# Designing a minibinder against a PRC-barrel domain-containing protein

The target was a PRC-barrel domain-containing protein from Candidatus Woesearchaeota archaeon.

Target sequence: MGDKRESIEIISNVDRNILKFESIRDYIGKRIVSKSGKTIGTIRDVLFTEKGIRGFIVHRFFTRFYVDRSFFNTVGNKAMLSINPVILLTGKVVFDADGKRLGKVVNVNRKNNSNDFESITVKKRFFLKGIDIPKSEIDVMKNNIILNKTYE

Starting binder: DVELTVKAERAPDGTLLLVIIVRESDGEVHTAAFPIPEADDPYADDWIANARQFIALNLDLFVGEEDEEALRRLLQ

This is the structural model for those sequences.
């Protein structure tokens, strides 16, 4: 399998082997995985300035968000993050302290751009009004979320 | 039986909308519309596919746990 870049004339003051360079085109459509290996979404755009690549626009479900380059470690065919983004809480089932199922996380409410959150919005049905549960009421965050208090 | 529709539509002002429609077996209809960023977004089809995937993964949120279980049995 030949690399088309082998036929490219090089104009440079420094000896360059462009076959070793990565292409932005190879990143579009690439899956992004969290530190723990969970799929986050796919890269749809690369943002850069005169100082280089700054970060990536990622699509997850029907949202778009920016992930800063500083969180990326690339491994094999997937771009891997050095963090577990709090957006991965979306879809987790939530139980109160008595084991009552309250619904699923439909939104993760953040105070700022850091990888942290203030509350989660939980719904039993998508079109119903949900309940906001503060982070302080969460006891366990594994495959499911378990609260430290009961809800009626 | 519950019917789920996910599509892109243009509002009268030209805004591209992601539309989610749930029709319950009793005839009740729920509709949500979300603006897709920028008109003529080249990723509009990606938004639809992502929305369908989200709904499929969270079917119980849209049809209820008892309806989801019954639907799964019918698919066996």
């Amino acid at each position: 399998m030949g690399d088309k870049r082998e036929s490219i004339e090089i104009i440079s003051n420094v000896d360059r082997n462009i076959l070793k360079f990565e292409s932005i085109r190879d990143y579009i459509g690439k899956r992004i995985v969290s530190k723990s290996g969970k799929t986050i979404g796919t890269i749809r755009d690369v943002l850069f300035t005169e100082k280089g690549i700054r970060g990536f626009i990622v699509h997850r479900f029907f949202t778009r968000f920016y992930v800063d380059r500083s969180f990326f470690n690339t491994v094999g065919n997937k771009a891997m993050l050095s963090i577990n983004p709090v957006i991965l809480l979306t879809g987790k089932v939530v139980f109160d302290a008595d084991g009552k199922r309250l619904g699923k996380v439909v939104n993760v409410n953040r105070k700022n751009n850091s990888n942290d959150f203030e509350s989660i919005t939980v719904k039993k049905r998508f079109f119903l009004k949900g309940i906001d549960i503060p982070k302080s009421e969460i006891d366990v965050m594994k495959n499911n979320i378990i609260l430290n208090k009961t809800y009626e | 039986d519950v019917e789920l529709t996910v599509k892109a539509e243009r509002a009268p002002d030209g805004t591209l909308l992601l539309v989610i429609i749930v029709r319950e077996s009793d005839g009740e209809v729920h509709t949500a519309a979300f603006p897709i960023p920028e008109a003529d977004d080249p990723y509009a089809d990606d938004w639809i596919a992502n929305a369908r995937q989200f709904i499929a993964l969270n079917l119980d949120l849209f049809v209820g746990e008892e309806d989801e279980e019954a639907l799964r049995r019918l698919l066996q």

Every structure and binding effect here was computed rather than measured.

## 1. F54Y

The F54Y substitution was predicted to enhance affinity for the target. On the binder's first helix, tyrosine still packed against target F61 and F62. Target F126 changed partners, leaving binder positions 54 and 34 for V22, H30 and A32 on the sheet. The added hydroxyl may have encouraged that rearrangement. This variant became the current lead.

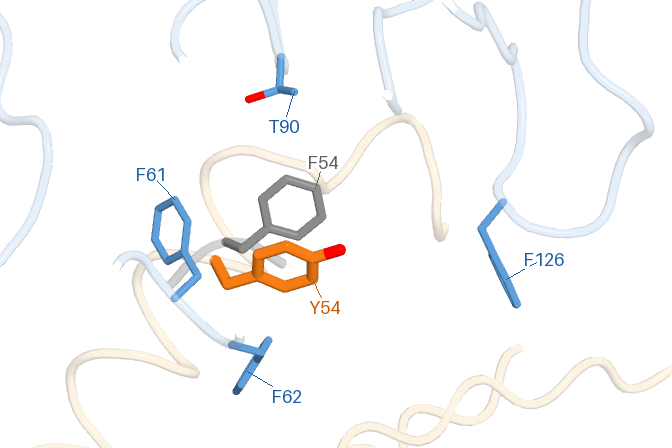
F54Y beside target F61, F62, T90 and F126, with the old side chain gray, the new one orange and target residues blue. Dashes in these pictures mark polar contacts in a single prediction; a bond that most other predictions lack is treated as absent in the text.

## 2. F34L and P35Y

This variant probably bound much less strongly, according to the prediction. On the binder's third strand, L34 still met target F62, but Y35 found no steady partner. Binder V22 and H30 lost target F126, despite gains elsewhere by Y43 and W47. Losing a ring or a rigid proline could have disturbed the sheet; neither swap was kept.

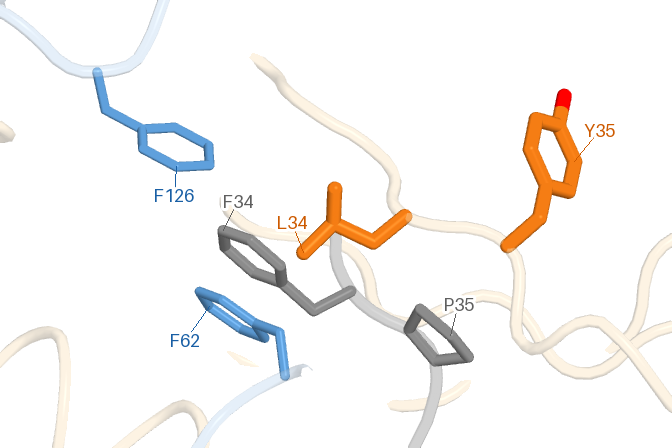
F34L and P35Y with target F62 and F126.

## 3. F34N

F34N in the binder, compared with the current lead, produced looser predicted binding. Phenylalanine had packed against target F62, whereas asparagine only grazed it. Binder W47 picked up that ring, but a small polar amide was apparently a poor replacement in this greasy spot. F34 stayed.

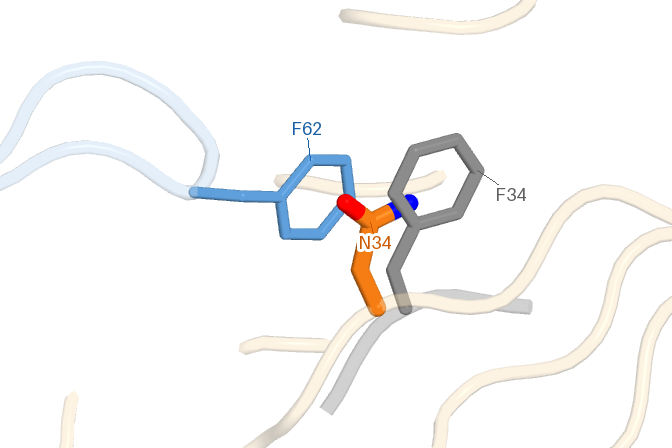
F34N with target F62.

## 4. Y43E and Y54F

Against the current lead, this variant lost on predicted affinity. Binder loop position 43 hardly reached target R44 with either side chain. Restoring F54 drew target F126 back toward binder positions 54 and 34, away from V22, H30 and A32. That reversal fitted the first variant's lesson, though Y43E may also have contributed. Both were dropped.

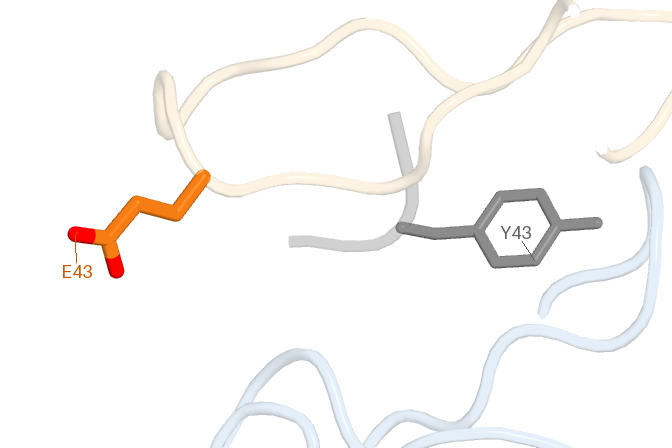
Y43E, with the old binder laid onto the new pose and no target residue near enough to draw.

## 5. L57Y

Under L57Y, the modelled interface with the target became stronger. This position on the binder's first helix kept its packing on target F61 and its backbone hydrogen bond to K104. Tyrosine also reached target G91 and hydrogen-bonded to the backbone of T90, so its length and polar tip probably helped. The swap joined F54Y in the current lead.

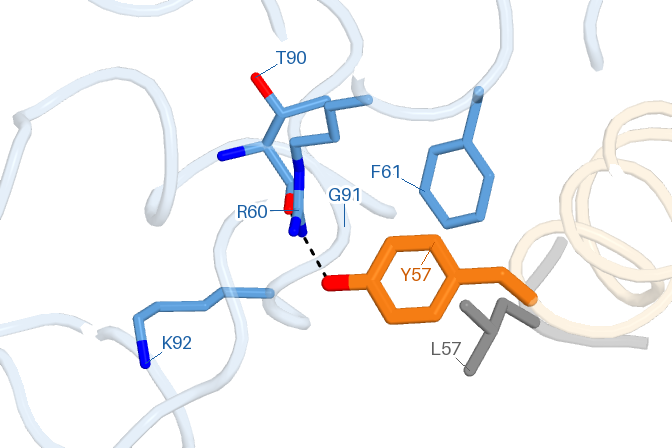
L57Y with target R60, F61, T90, G91 and K92.

## 6. F62W and E65K

These substitutions were predicted to reduce affinity. In the binder's loop, W62 preserved the packing on target F126 and the backbone hydrogen bond to R125. On the second helix, however, K65 gave up glutamate's salt bridge with target R101. Charge reversal was a plausible cause, although the swaps were not separated. Neither was kept.

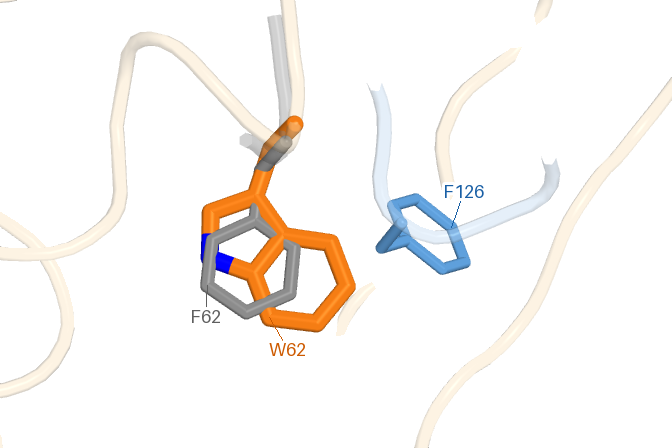
F62W with target F126.

## 7. L61Y

The L61Y variant was expected to bind much less strongly. Leucine in this binder loop had nestled against target K104, V106, K123 and R125. Tyrosine added packing on target F126 and kept their backbone pairing, but lost K104 and the backbone hydrogen bond to R125. The larger ring may have fitted badly among those side chains, and L61 stayed.

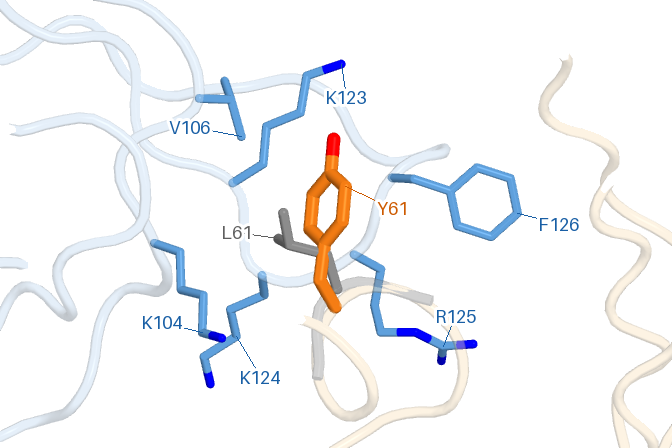
L61Y with target K104, V106, K123, K124, R125 and F126.

## 8. A39S and D41E

A39S and D41E, compared with the current lead, produced much tighter predicted binding. In the loop before the binder's first helix, S39 gained a hydrogen bond to target R64, while E41 gave up aspartate's salt bridge to it. The pose shifted: binder I20 met target F62, and V22 and A32 traded target F126 for F127. That reseating may have mattered more than any single bond. Both swaps entered the current lead, with the credit undivided.

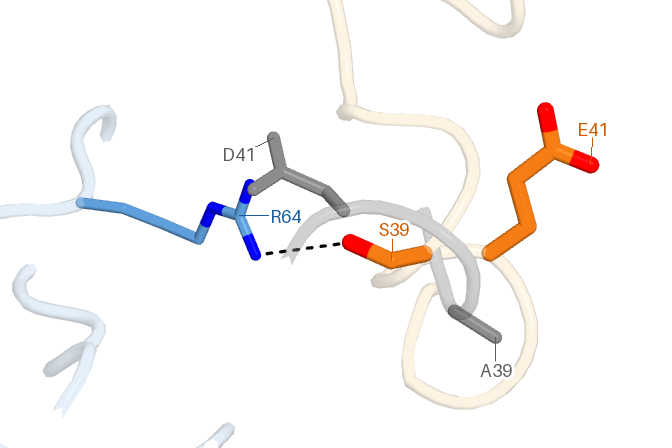
A39S and D41E with target R64, the old binder laid onto the new pose.

## 9. E24A and F62R

Against the current lead, this variant lost heavily on predicted affinity, and no reliable pose emerged. E24, on the binder's second strand, had formed a salt bridge with target R125, while binder F62 had packed against target F126 and F127. Removing an acid and adding a cation beside this basic loop probably suited it poorly. Both were discarded.

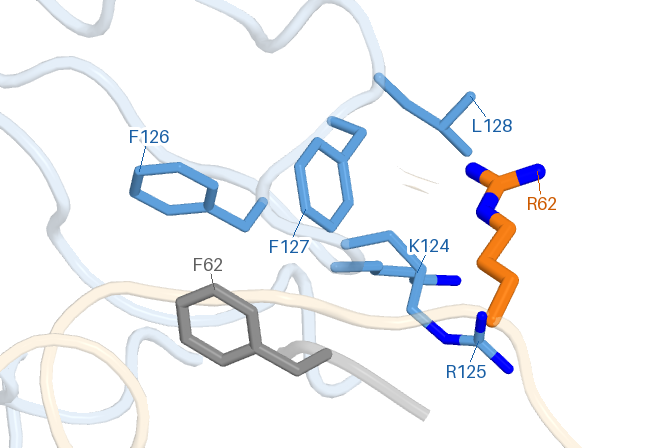
F62R with target K124 through L128, the variant laid onto the earlier pose.

## 10. E24D and L61H

Under these swaps, the modelled interface became weaker. Binder D24 lost the salt bridge to target R125, presumably because aspartate was too short. Binder H61 gained hydrogen bonds to the backbones of target K123 and F126 but stopped packing on K124. Extra hydrogen bonds did not rescue the pair, and the current lead stood.

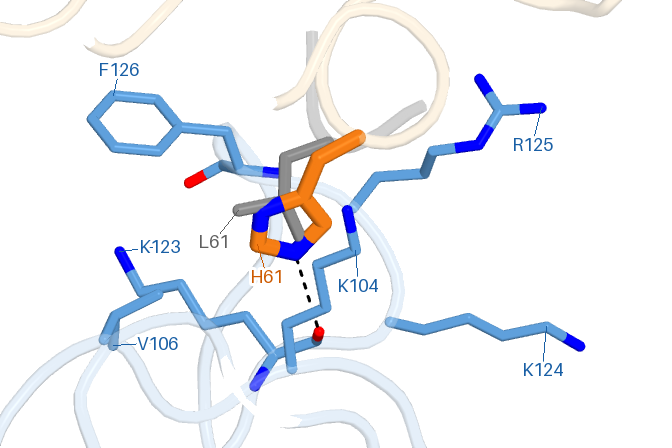
L61H with target K104, V106, K123, K124, R125 and F126.

## 11. Y43M and N58D

These substitutions were predicted to reduce affinity sharply, leaving no trustworthy pose. In the binder's loops, Y43 had rested against target R44 and N58 had hydrogen-bonded to target K104. An aspartate near lysine might have looked attractive, so charge alone did not explain the result. Neither swap was retained.

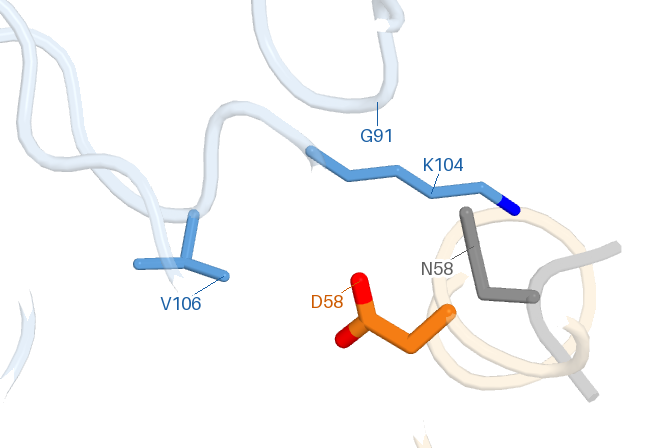
N58D with target G91, K104 and V106.

## 12. H30Y

The H30Y variant was expected to bind about as strongly. On the binder's third strand, either ring packed against target F127, and the tyrosine hydroxyl found no new partner. The current lead kept H30.

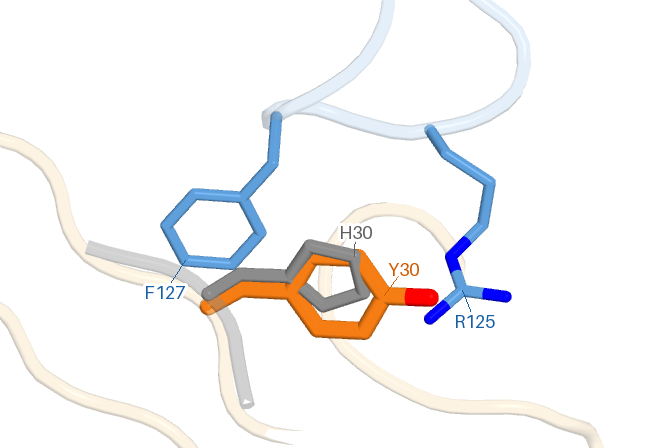
H30Y with target R125 and F127.

## 13. V63L

V63L, compared with the current lead, produced looser predicted binding. Both side chains at this binder loop position merely brushed target R125, but binder E24 lost its salt bridge to that arginine. The bulkier leucine may have disturbed the pairing indirectly, and V63 stayed.

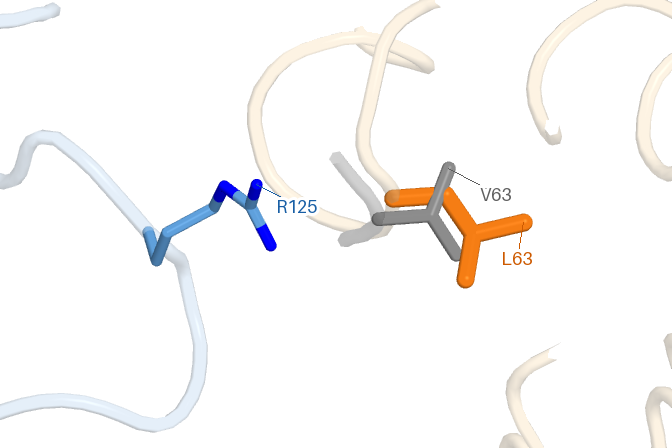
V63L with target R125.

## 14. F62V

Against the current lead, F62V lost heavily on predicted affinity. Binder V62 made a backbone hydrogen bond to target R125 but no longer packed against F126 or F127. Farther away, binder P37 lost packing on target R64, as did D40 and D46 on R44. Valine was probably too small to brace the aromatic loop, and it was dropped.

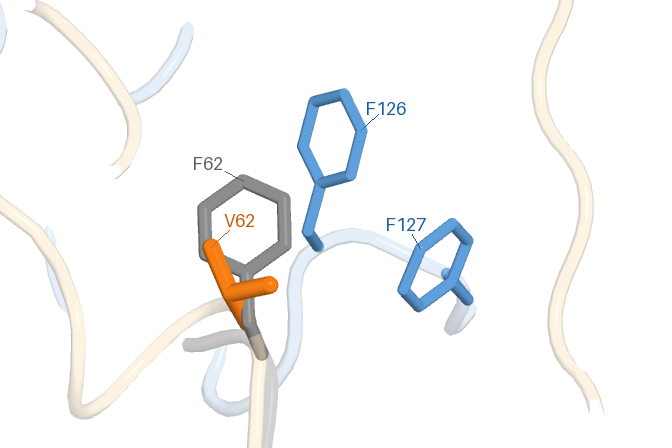
F62V with target F126 and F127.

## 15. D60L and L61I

Under these swaps, the modelled interface became much weaker, and the binder could not be placed with confidence. Binder D60 had formed salt bridges with target R101 and K104, which leucine could not supply. Isoleucine's branching may also have upset the fit of binder position 61 against target K104, K124 and R125. Both were discarded.

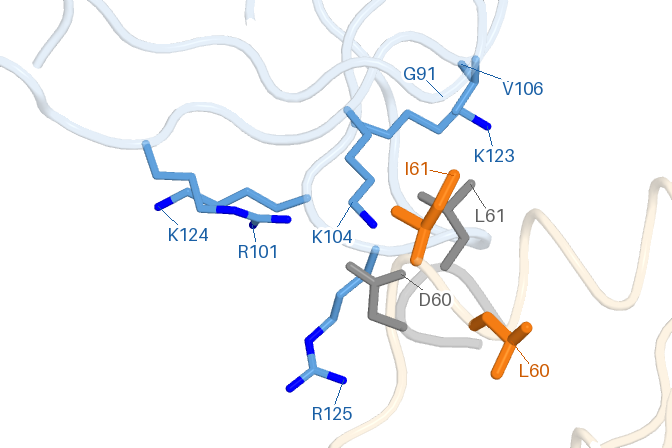
D60L and L61I with target residues including R101, K104, V106, K124 and R125.

## 16. W47K

The W47K substitution was predicted to reduce affinity greatly and gave no dependable pose. On the binder's first helix, tryptophan had lain against target H59, F62, T63 and R64. Lysine lacked that broad face and probably brought an unwelcome charge near R64. W47 stayed.

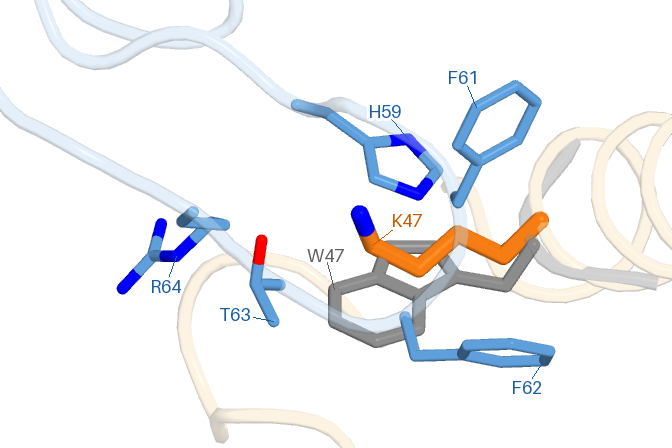
W47K with target H59 and F61 through R64, the variant laid onto the earlier pose.

## 17. H30R

The H30R variant probably bound about as strongly, by prediction. Binder R30 still packed against target F127, though its charge came close to target R125. Together with H30Y, this suggested a tolerant strand position. The current lead was unchanged.

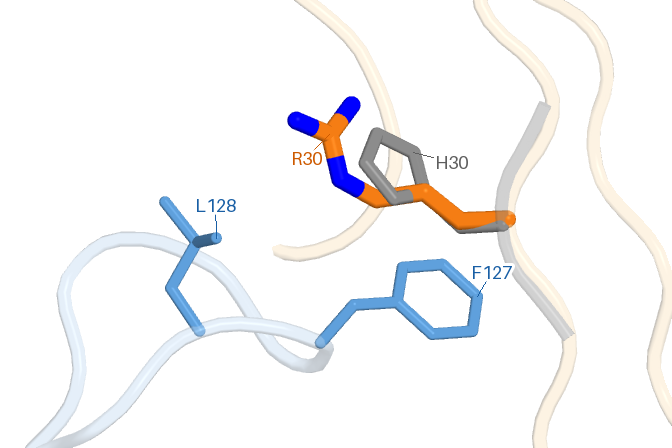
H30R with target F127 and L128.

## What this target wants from a binder

The best design carried A39S, D41E, F54Y and L57Y. It was predicted to bind much more strongly than the start, with a confidently modelled interface.

Final binder: DVELTVKAERAPDGTLLLVIIVRESDGEVHTAAFPIPESDEPYADDWIANARQYIAYNLDLFVGEEDEEALRRLLQ

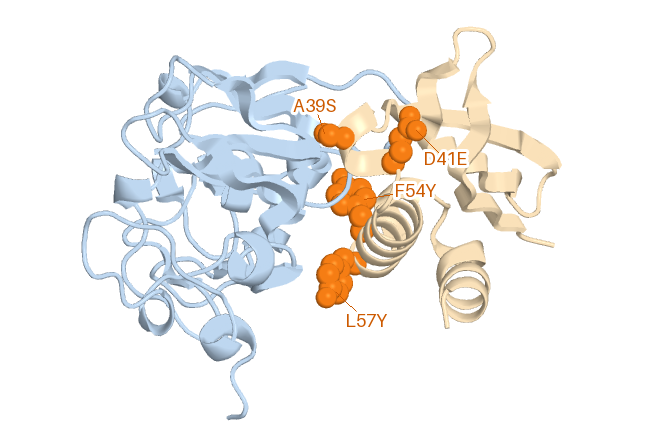
The final complex, with the target pale blue, the binder pale orange and side chains changed from the start as orange spheres.

The predictions favored aromatic cover for the target's F61/F62 and F126/F127 pairs. Binder F34, W47, Y54 and F62 supplied it, supported by aliphatic residues on the sheet. Tyrosine at binder position 57 helped when introduced, although it was not among the final pose's main contacts. At position 61, leucine was preferred, packing against the target's basic side chains while its backbone paired with target F126.

Around those patches, the predictions favored acidic and polar partners for the target's positive charges: binder E24 for R125, D60 for R101 and K104, N58 for K104, D46 for R44, and S39 and D40 for R64. More acid was not automatically better, since the variants carrying Y43E or N58D both fell behind.

The changes to avoid, by these predictions, were small or charged replacements for the central aromatics, extra bulk at binder positions 61 and 63, and probably any swap that broke the salt bridges from E24 or D60. Binder position 30 left room for choice, accepting histidine, tyrosine or arginine.